# Shaping a minibinder against heme oxygenase

Our target was heme oxygenase from Aureimonas, a member of the enzyme family that breaks down heme. The site was mostly helical, with many arginines set among aromatic, aliphatic and acidic side chains.

The target sequence, possibly a single domain: MRDRLRTDTRDAHEALDASFSDMFADASGAQYRRFIAMNREAHEAIEPVLAGSPLGRPGAGGDHADRLDAAQRDAQALGIEPRPASPFPLPRPDIFEAFGIAYVLEGSRLGAKYMLRAINRDERLSGARWPTHYLEASSDARPFTRLLDRMAAEPASEDDMRRATAAADATFRYFRMLCGDDDERTTRA

The starting minibinder, 65 residues long: SEDEEEEIKQDEVVDVLEKFVEKYRMNPPKVPSPIYLDYLFFEYVSNPDLTEEDLEDKLKEIFIR

The two are predicted to dock like this:
């Protein structure tokens, strides 16, 4: 399951990452602002879907920080206007679709640790343009490790793997839609 | 504790990534897909005999074909 998800979603993930490749080169924080806005909307839309699924929300309970609350704090500090997240396209996933969705959402945690270190080490990346609550909440990979263990324990047919992969791809496309949604609001007409 | 040991291993994987990015002059610093970072972390936790060079070789396989 894990290796199949990694291999089959590689291109979709790399396409999303390319949208933020210059994040730390420009101290203005423009790409960081987009990153926080995207993640706040994604967590707002996806976390209830996972909570209602057979998998449940990864990182629920224990001493793990709440990533949505952290993203909301950062969005507020950045002056990002709150808006309702667009509906997630898989509102009632089965367990294998939930694995695919959670893999995308939780797989960012080591990347968040890397990003947090980069911000903390660069004096140019400080102050109100670089709030780090979301990255701090995301920097613990233990929920992702537990997800990987849970996936390894679940017997999966070829069809189960295809559904998980399709759900992960749909989740990456959802992130890309949130990231590229800078166009005119359709409701102005 | 087990949680402290896991966090140290997470830090070590990120250290290897930072050295790799600098060594191969990925500019601006390109964060590898989180999917590949979780692969490296799981390999390292599962086999503590892996060296920094072994982890670098896995990164080359991903990013330098």
């Amino acid at each position: 399951m894990r290796d199949r998800l990694r291999t089959d979603t590689r291109d979709a993930h790399e396409a999303l990452d390319a949208s933020f490749s210059d994040m730390f080169a420009d101290a203005s924080g423009a790409q960081y602002r987009r990153f926080i806005a995207m993640n706040r909307e994604a967590h707002e839309a996806i976390e209830p879907v996972l909570a209602g699924s057979p998998l449940g929300r990864p990182g629920a309970g224990g001493d793990h920080a709440d990533r949505l609350d952290a993203a909301q704090r950062d969005a507020q500090a950045l002056g990002i206007e709150p808006r309702p997240a667009s509906p997630f396209p898989l509102p009632r996933p089965d367990i294998f679709e939930a694995f695919g969705i959670a893999y995308v959402l939780e797989g960012s945690r080591l990347g968040a640790k890397y990003m947090l270190r980069a911000i903390n080490r660069d004096e140019r990346l400080s102050g109100a343009r670089w709030p780090t609550h979301y990255l701090e909440a995301s920097s613990d990979a233990r929920p992702f490790t537990r997800l990987l263990d849970r996936m390894a324990a679940e017997p999966a047919s070829e069809d189960d793997m295809r559904r998980a992969t399709a759900a992960a791809d749909a989740t990456f496309r959802y992130f890309r839609m949130l990231c590229g949604d800078d166009d005119e609001r359709t409701t102005r007409a | 504790s087990e949680d402290e040991e896991e966090e140290i291993k997470q830090d070590e994987v990120v250290d290897v990534l930072e050295k790799f990015v600098e060594k191969y002059r990925m500019n601006p610093p390109k964060v590898p897909s989180p999917i590949y970072l979780d692969y490296l972390f799981f390999e390292y936790v599962s086999n503590p005999d892996l060296t920094e060079e072994d982890l670098e070789d896995k990164l080359k396989e991903i990013f330098i074909r």

Every structure and outcome here was a prediction about the interface, untested by experiment. The binder met the site with two helices and the loop between them. Let us take each variant in turn and compare it with the baseline, the best design up to that point.

## 1. S33E and D38L

Together, S33E and D38L were predicted to be damaging. In the binder's loop, Ser33 had hydrogen-bonded to target His13, while Asp38 on helix 2 had formed a salt bridge with target Arg2. Leucine cannot pair with a charge, which may have mattered, but the variant could not be placed reliably.

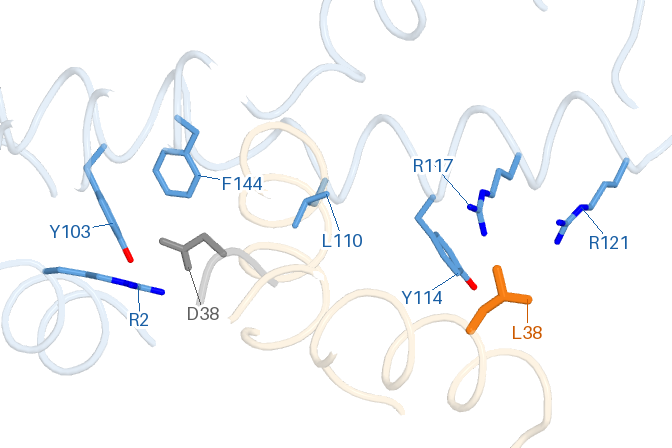
D38L overlaid on the baseline pose, with the old side chain gray, the new one orange, and target residues including Arg2 and Phe144 blue. In every panel, a dashed line is a polar contact in that particular model; the description keeps to bonds found in a majority of the models.

## 2. E18K and Y39F

With E18K and Y39F, the design was less likely to bind, by the model. Glu18, on binder helix 1, had paired with target Arg117 and Arg121, and Tyr39, on helix 2, had rested against target Arg6. The new pose was uncertain, though a lysine facing those arginines would plausibly be repelled.

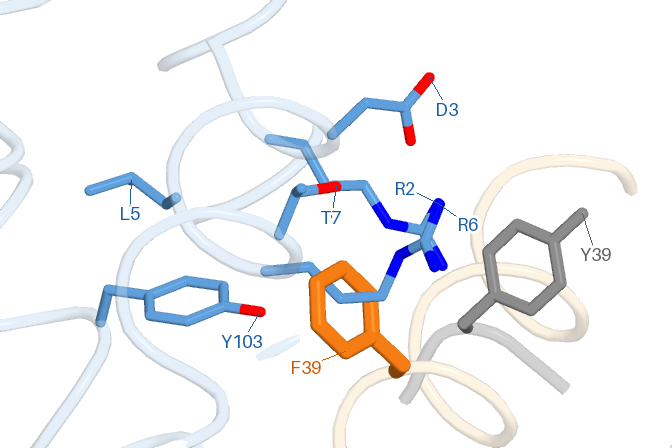
Y39F overlaid on the baseline pose, with target Arg2, Arg6 and Tyr103.

## 3. V14E and V31H

Next came V14E and V31H, a pair predicted to be damaging. Binder Val14, on helix 1, had nestled against target Lys113, Tyr114 and Arg117, whereas the loop's Val31 only grazed the target. No dependable pose emerged. Perhaps glutamate suited that nonpolar contact poorly, despite the positive charges nearby.

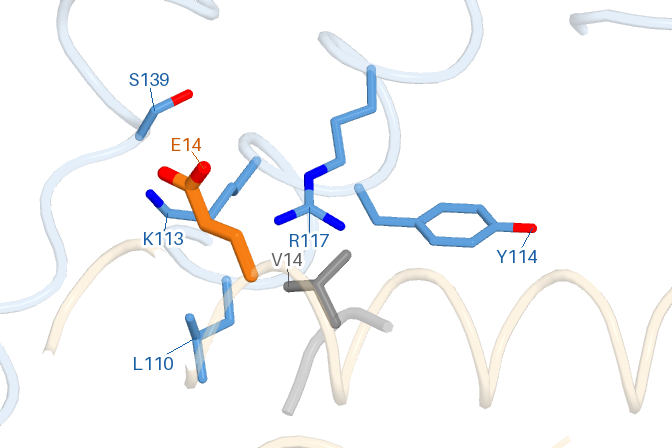
V14E overlaid on the baseline pose, with target Lys113, Tyr114 and Arg117.

## 4. S46K

The single swap S46K was predicted to be advantageous, and it entered the baseline. Ser46, on binder helix 2, had lacked a steady partner; lysine reached target Asp149 and formed a salt bridge. That pairing probably explained the gain, although other contacts shifted too, with binder Gln10 gaining a hydrogen bond to target Asp140.

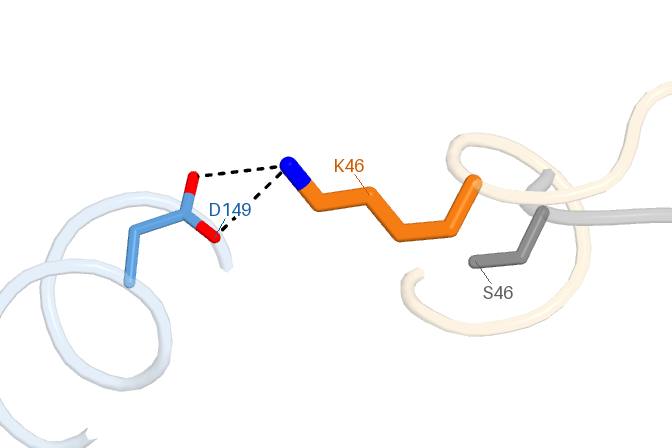
S46K beside target Asp149.

## 5. I35F and Y39N

I35F with Y39N was predicted to be tolerated, and the baseline stayed put. On binder helix 2, Phe35 kept isoleucine's contacts with target His13, Tyr103, Gly107 and Phe172. Binder Asn39 gave up some of tyrosine's packing but hydrogen-bonded to target Arg2 and Tyr103, so gains and losses may have cancelled.

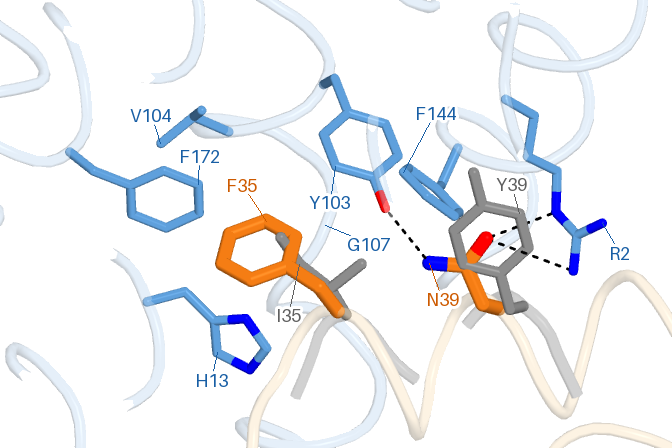
Y39N and I35F among target Arg2, His13, Tyr103 and Phe172.

## 6. S33M

By the model, S33M left the design about as likely to bind, and it was not kept. The binder's loop serine, by now hydrogen-bonded to target Asp17, gave way to a methionine whose backbone bonded to target His13. The hydroxyl therefore seemed dispensable.

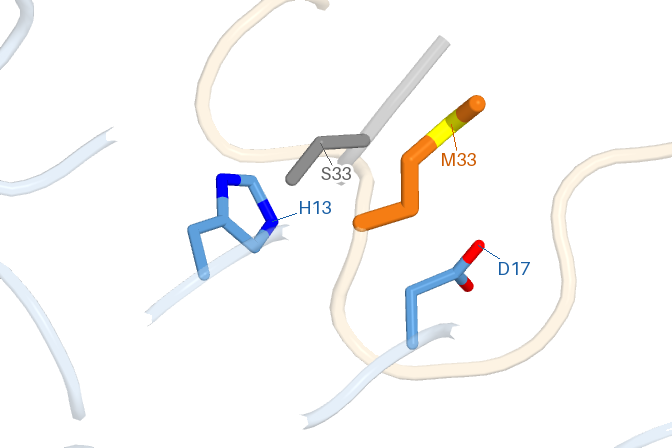
S33M beside target His13 and Asp17.

## 7. D15T and F41R

The prediction for D15T with F41R was severely damaging. Asp15, on binder helix 1, had paired with target Arg117, and Phe41, on helix 2, had lain against target Leu110, Ala141 and Arg142. Losing a salt bridge or putting a positive charge near that last arginine could each have hurt, but no trustworthy pose showed which.

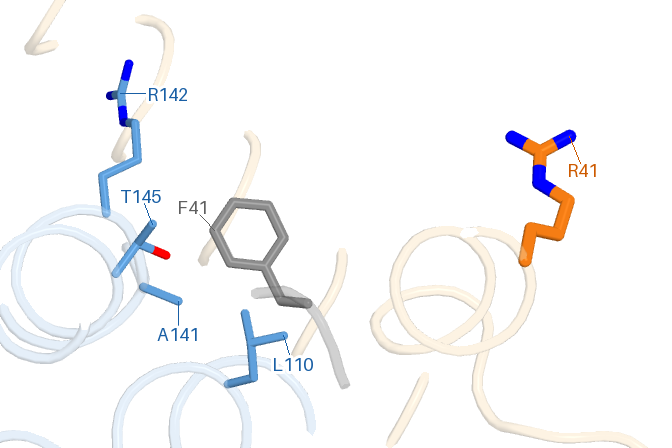
F41R overlaid on the baseline pose, with target Leu110, Ala141 and Arg142.

## 8. L17G and P29I

L17G and P29I made the design far less likely to bind, by the model. Binder Leu17 had touched target Tyr114, while the loop's Pro29 had no lasting contact. The variant's placement was unresolved. Glycine removes a side chain and tends to loosen helices, so helix 1 may have suffered on both counts.

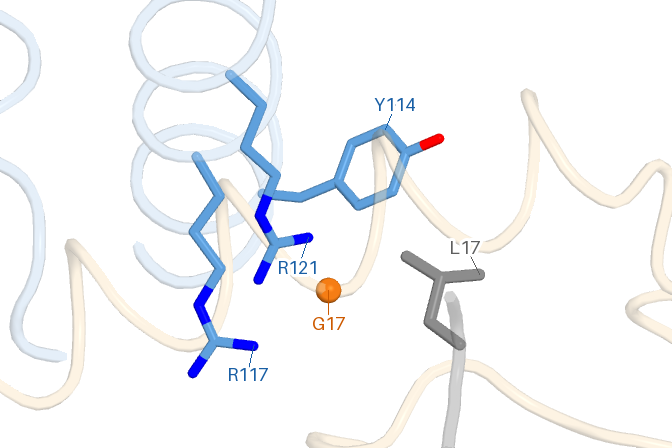
L17G overlaid on the baseline pose, with target Tyr114, Arg117 and Arg121.

## 9. Q10Y and D38E

Combining Q10Y and D38E was predicted to be damaging. In this baseline, binder Asp38 hydrogen-bonded to the backbone of target Arg109 and Leu110. Glutamate, just one carbon longer, went instead to target Arg2 and Tyr103. On helix 1, binder Tyr10 traded glutamine's bonds to target Asp140 and Ala141 for others, and the pose shifted. The original side chains apparently fitted better.

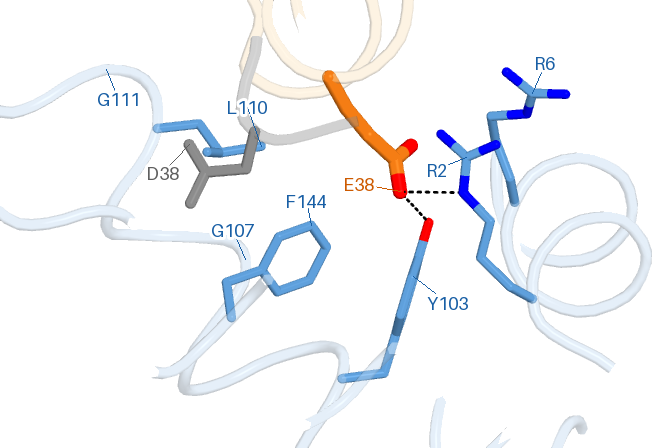
D38E among target Arg2, Tyr103, Leu110 and Phe144.

## 10. E7Y and Y36L

A variant carrying E7Y and Y36L was much less likely to bind, by the model. Glu7, on binder helix 1, had merely brushed target Arg142, and Tyr36, on helix 2, had leaned on target Arg6. No reliable pose resulted, and those modest contacts did not explain so large a drop.

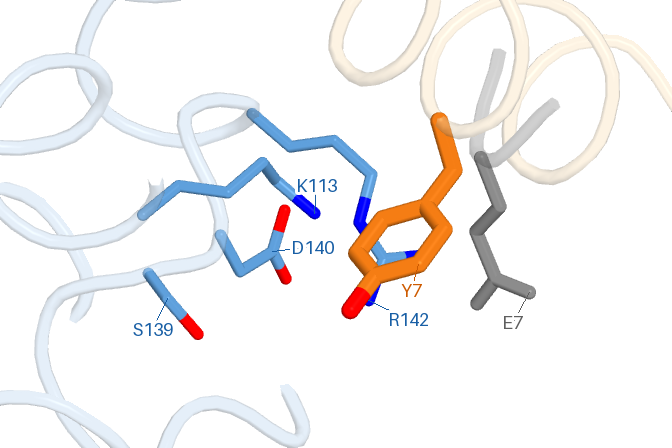
E7Y near target Asp140 and Arg142.

## 11. Q10R and I35V

Q10R plus I35V was predicted to be highly damaging. Binder Gln10 had hydrogen-bonded to target Asp140 and Ala141, and binder Ile35 had sat among target His13, Tyr103, Phe144 and Phe172. With the pose in doubt, we can only infer that arginine disturbed the bonding or valine underfilled the aromatic pocket.

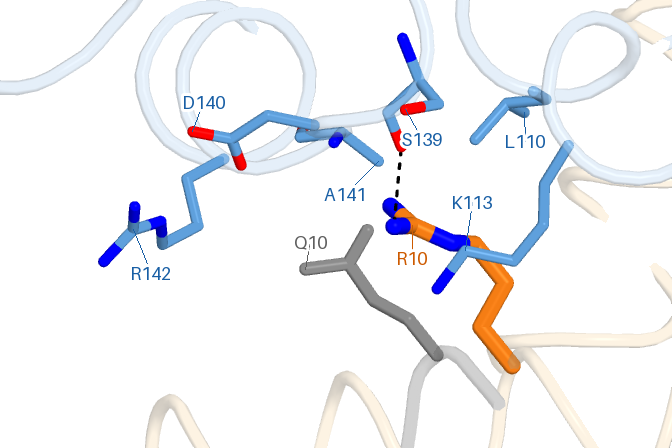
Q10R among target Lys113, Asp140 and Ala141.

## 12. L37Q and D38Y

The neighbouring swaps L37Q and D38Y left the design far less likely to bind, by the model. Both original residues, on binder helix 2, had contacted target Leu110. The variant found no convincing placement; glutamine may have spoiled a greasy contact, or tyrosine crowded the backbone that aspartate had engaged.

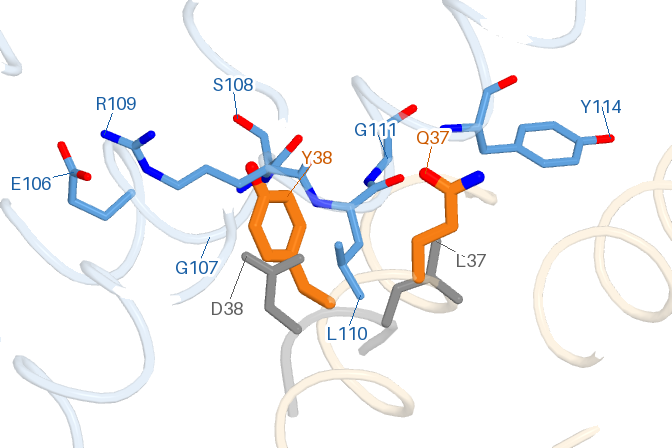
D38Y and L37Q overlaid on the baseline pose, with target Gly107, Arg109 and Leu110.

## 13. Q10D and F42W

For Q10D with F42W, the predicted effect was damaging. Binder Gln10 had bonded to target Asp140, which an aspartate might repel. Phe42, on binder helix 2, had fitted against target Arg2, Thr145 and Leu148, where tryptophan might be too bulky. The new pose was too uncertain to settle either idea.

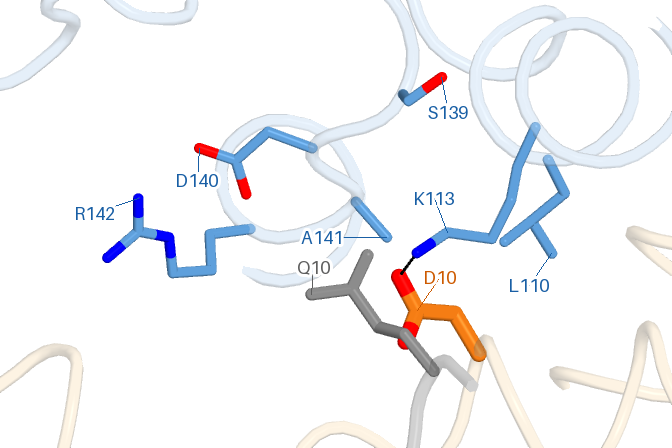
Q10D near target Asp140, Ala141 and Arg142.

## 14. P34S and Y39E

With P34S and Y39E, the design became more likely to bind, by the model, and both swaps were carried forward. Binder Glu39 kept much of tyrosine's packing while adding a salt bridge to target Arg6 and a hydrogen bond to target Tyr103. In the binder's loop, Pro34 had rested on target Ser108, and serine made only glancing contacts. An acid among arginines offered a plausible explanation, though neither swap was tested alone.

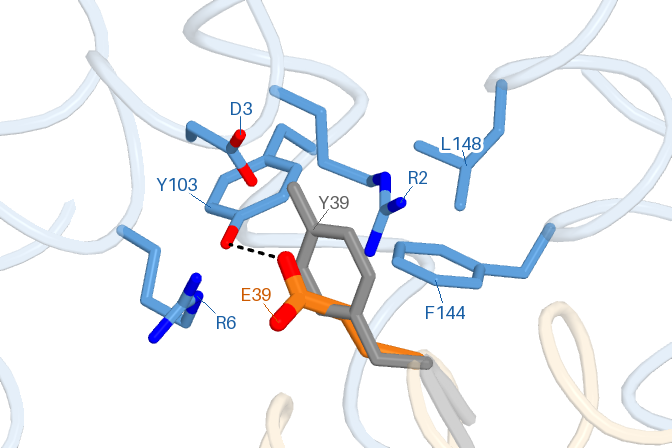
Y39E among target Arg2, Arg6 and Tyr103.

## 15. D38W

On its own, D38W was predicted to be severely damaging. The binder's tryptophan reached target His13 and Tyr103 and bonded to the backbone of target Gly107, but aspartate's bonds to the backbone of target Arg109 and Leu110 disappeared. Binder Gln10 also lost hold of target Asp140. Notice that this variant isolated position 38: aromatic bulk seemed a poor substitute for a small, well-placed hydrogen-bond acceptor.

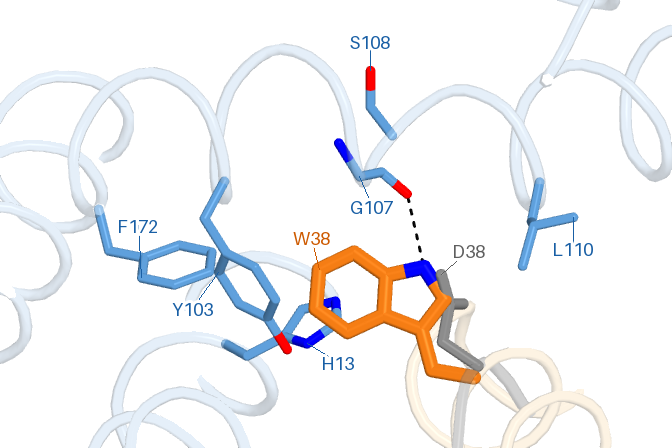
D38W with the old binder overlaid on the new pose, beside target His13, Tyr103 and Gly107.

## 16. E6R and L37F

The model rated E6R with L37F less likely to bind. On binder helix 1, the new arginine still touched target Arg142, and on helix 2, Phe37 still met target Leu110. However, binder Ile35 lost its backbone bond to target His13 and its contact with target Phe144. Charge repulsion or the larger ring could have been responsible.

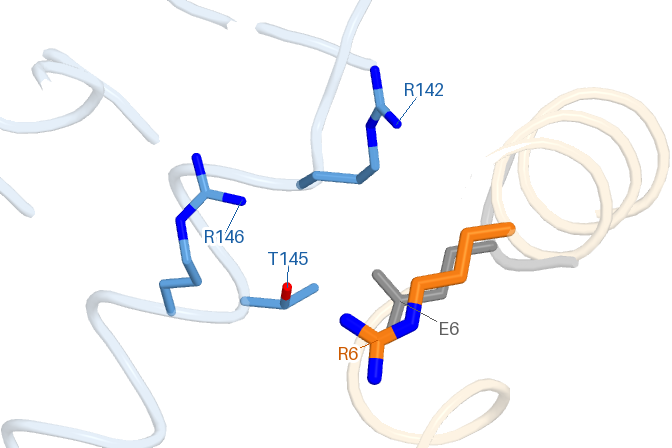
E6R beside target Arg142, Thr145 and Arg146.

## 17. P29G and F42Y

P29G and F42Y were predicted to be strongly advantageous, and both joined the baseline. Binder Tyr42 preserved phenylalanine's packing and added a hydrogen bond to target Asp149. In the binder's loop, Gly29 gave up the contact proline had by then made with target Tyr114, but Pro28 took it over, and Asn27 bonded to the backbone of target Ser21. The added hydroxyl, a resettled loop, or both may have helped.

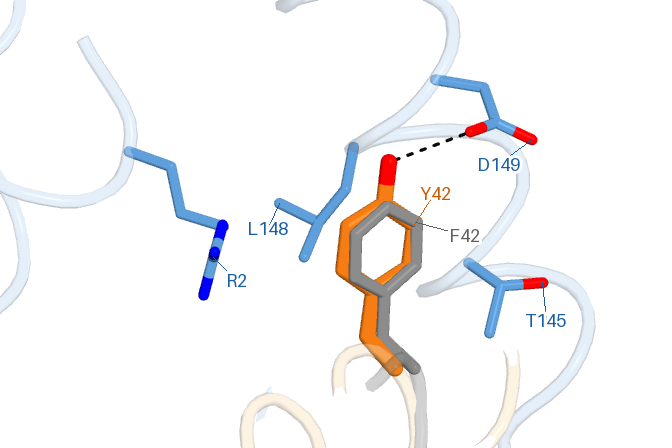
F42Y among target Arg2, Thr145, Leu148 and Asp149.

## 18. Y36S

Y36S was predicted to be tolerated, leaving the baseline unchanged. Binder Tyr36 had hydrogen-bonded to the backbone of target Arg6 and Arg10 and lain against target His13, whereas serine only skimmed that surface. Those tyrosine contacts apparently contributed little in this setting.

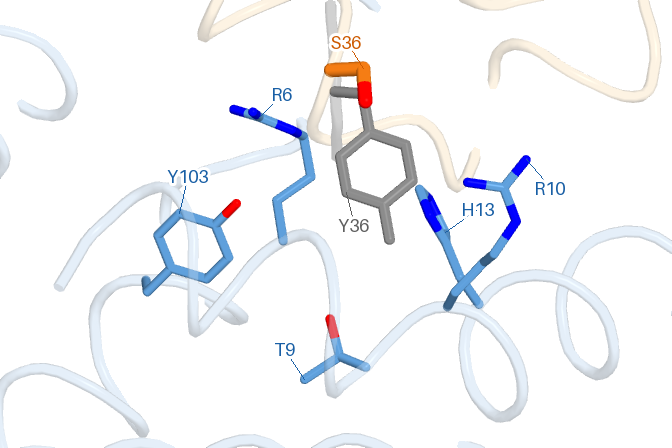
Y36S near target Arg6, Arg10 and His13.

## What the predictions favored

The best design carried P29G, P34S, Y39E, F42Y and S46K, and by the model it was far more likely to bind than the start.

Its sequence was: SEDEEEEIKQDEVVDVLEKFVEKYRMNPGKVPSSIYLDELFYEYVKNPDLTEEDLEDKLKEIFIR

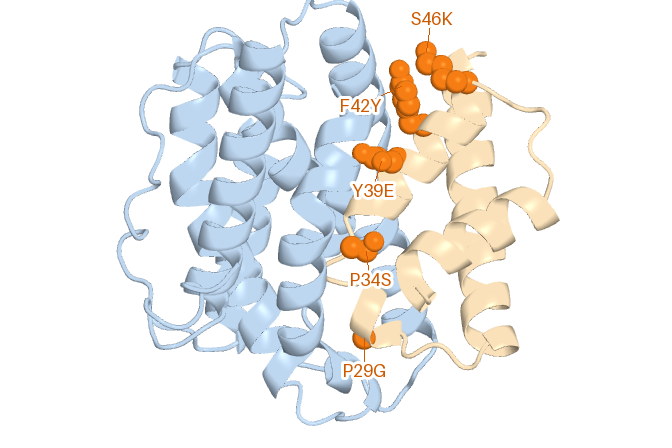
The whole final complex, with the target pale blue, the binder pale orange, and side chains that differ from the start as orange spheres.

So what did this target want? On binder helix 2, the predictions favored aspartate at 38, held against the backbone of target Arg109 and Leu110. Every variant that replaced it fared worse, though only tryptophan was tested alone. Around it they favored hydrophobic side chains at 35, 37 and 41, glutamate at 39 facing target Arg6, and tyrosine at 42 and lysine at 46 reaching target Asp149.

On binder helix 1, the favored pattern was glutamine at 10, nonpolar residues at 14 and 17 against target Tyr114, and acids at 11, 15 and 18 facing the target's Lys113, Arg117 and Arg121. The binder's loop accommodated glycine at 29 and serine at 34, while methionine at 33 made little difference.

Since most swaps came in pairs, the cautions remained inferences. The predictions argued against extra bulk at binder position 38, replacing the glutamine at 10, pointing positive charges at the target's arginines, and stripping nonpolar contacts from target Leu110 and Tyr114.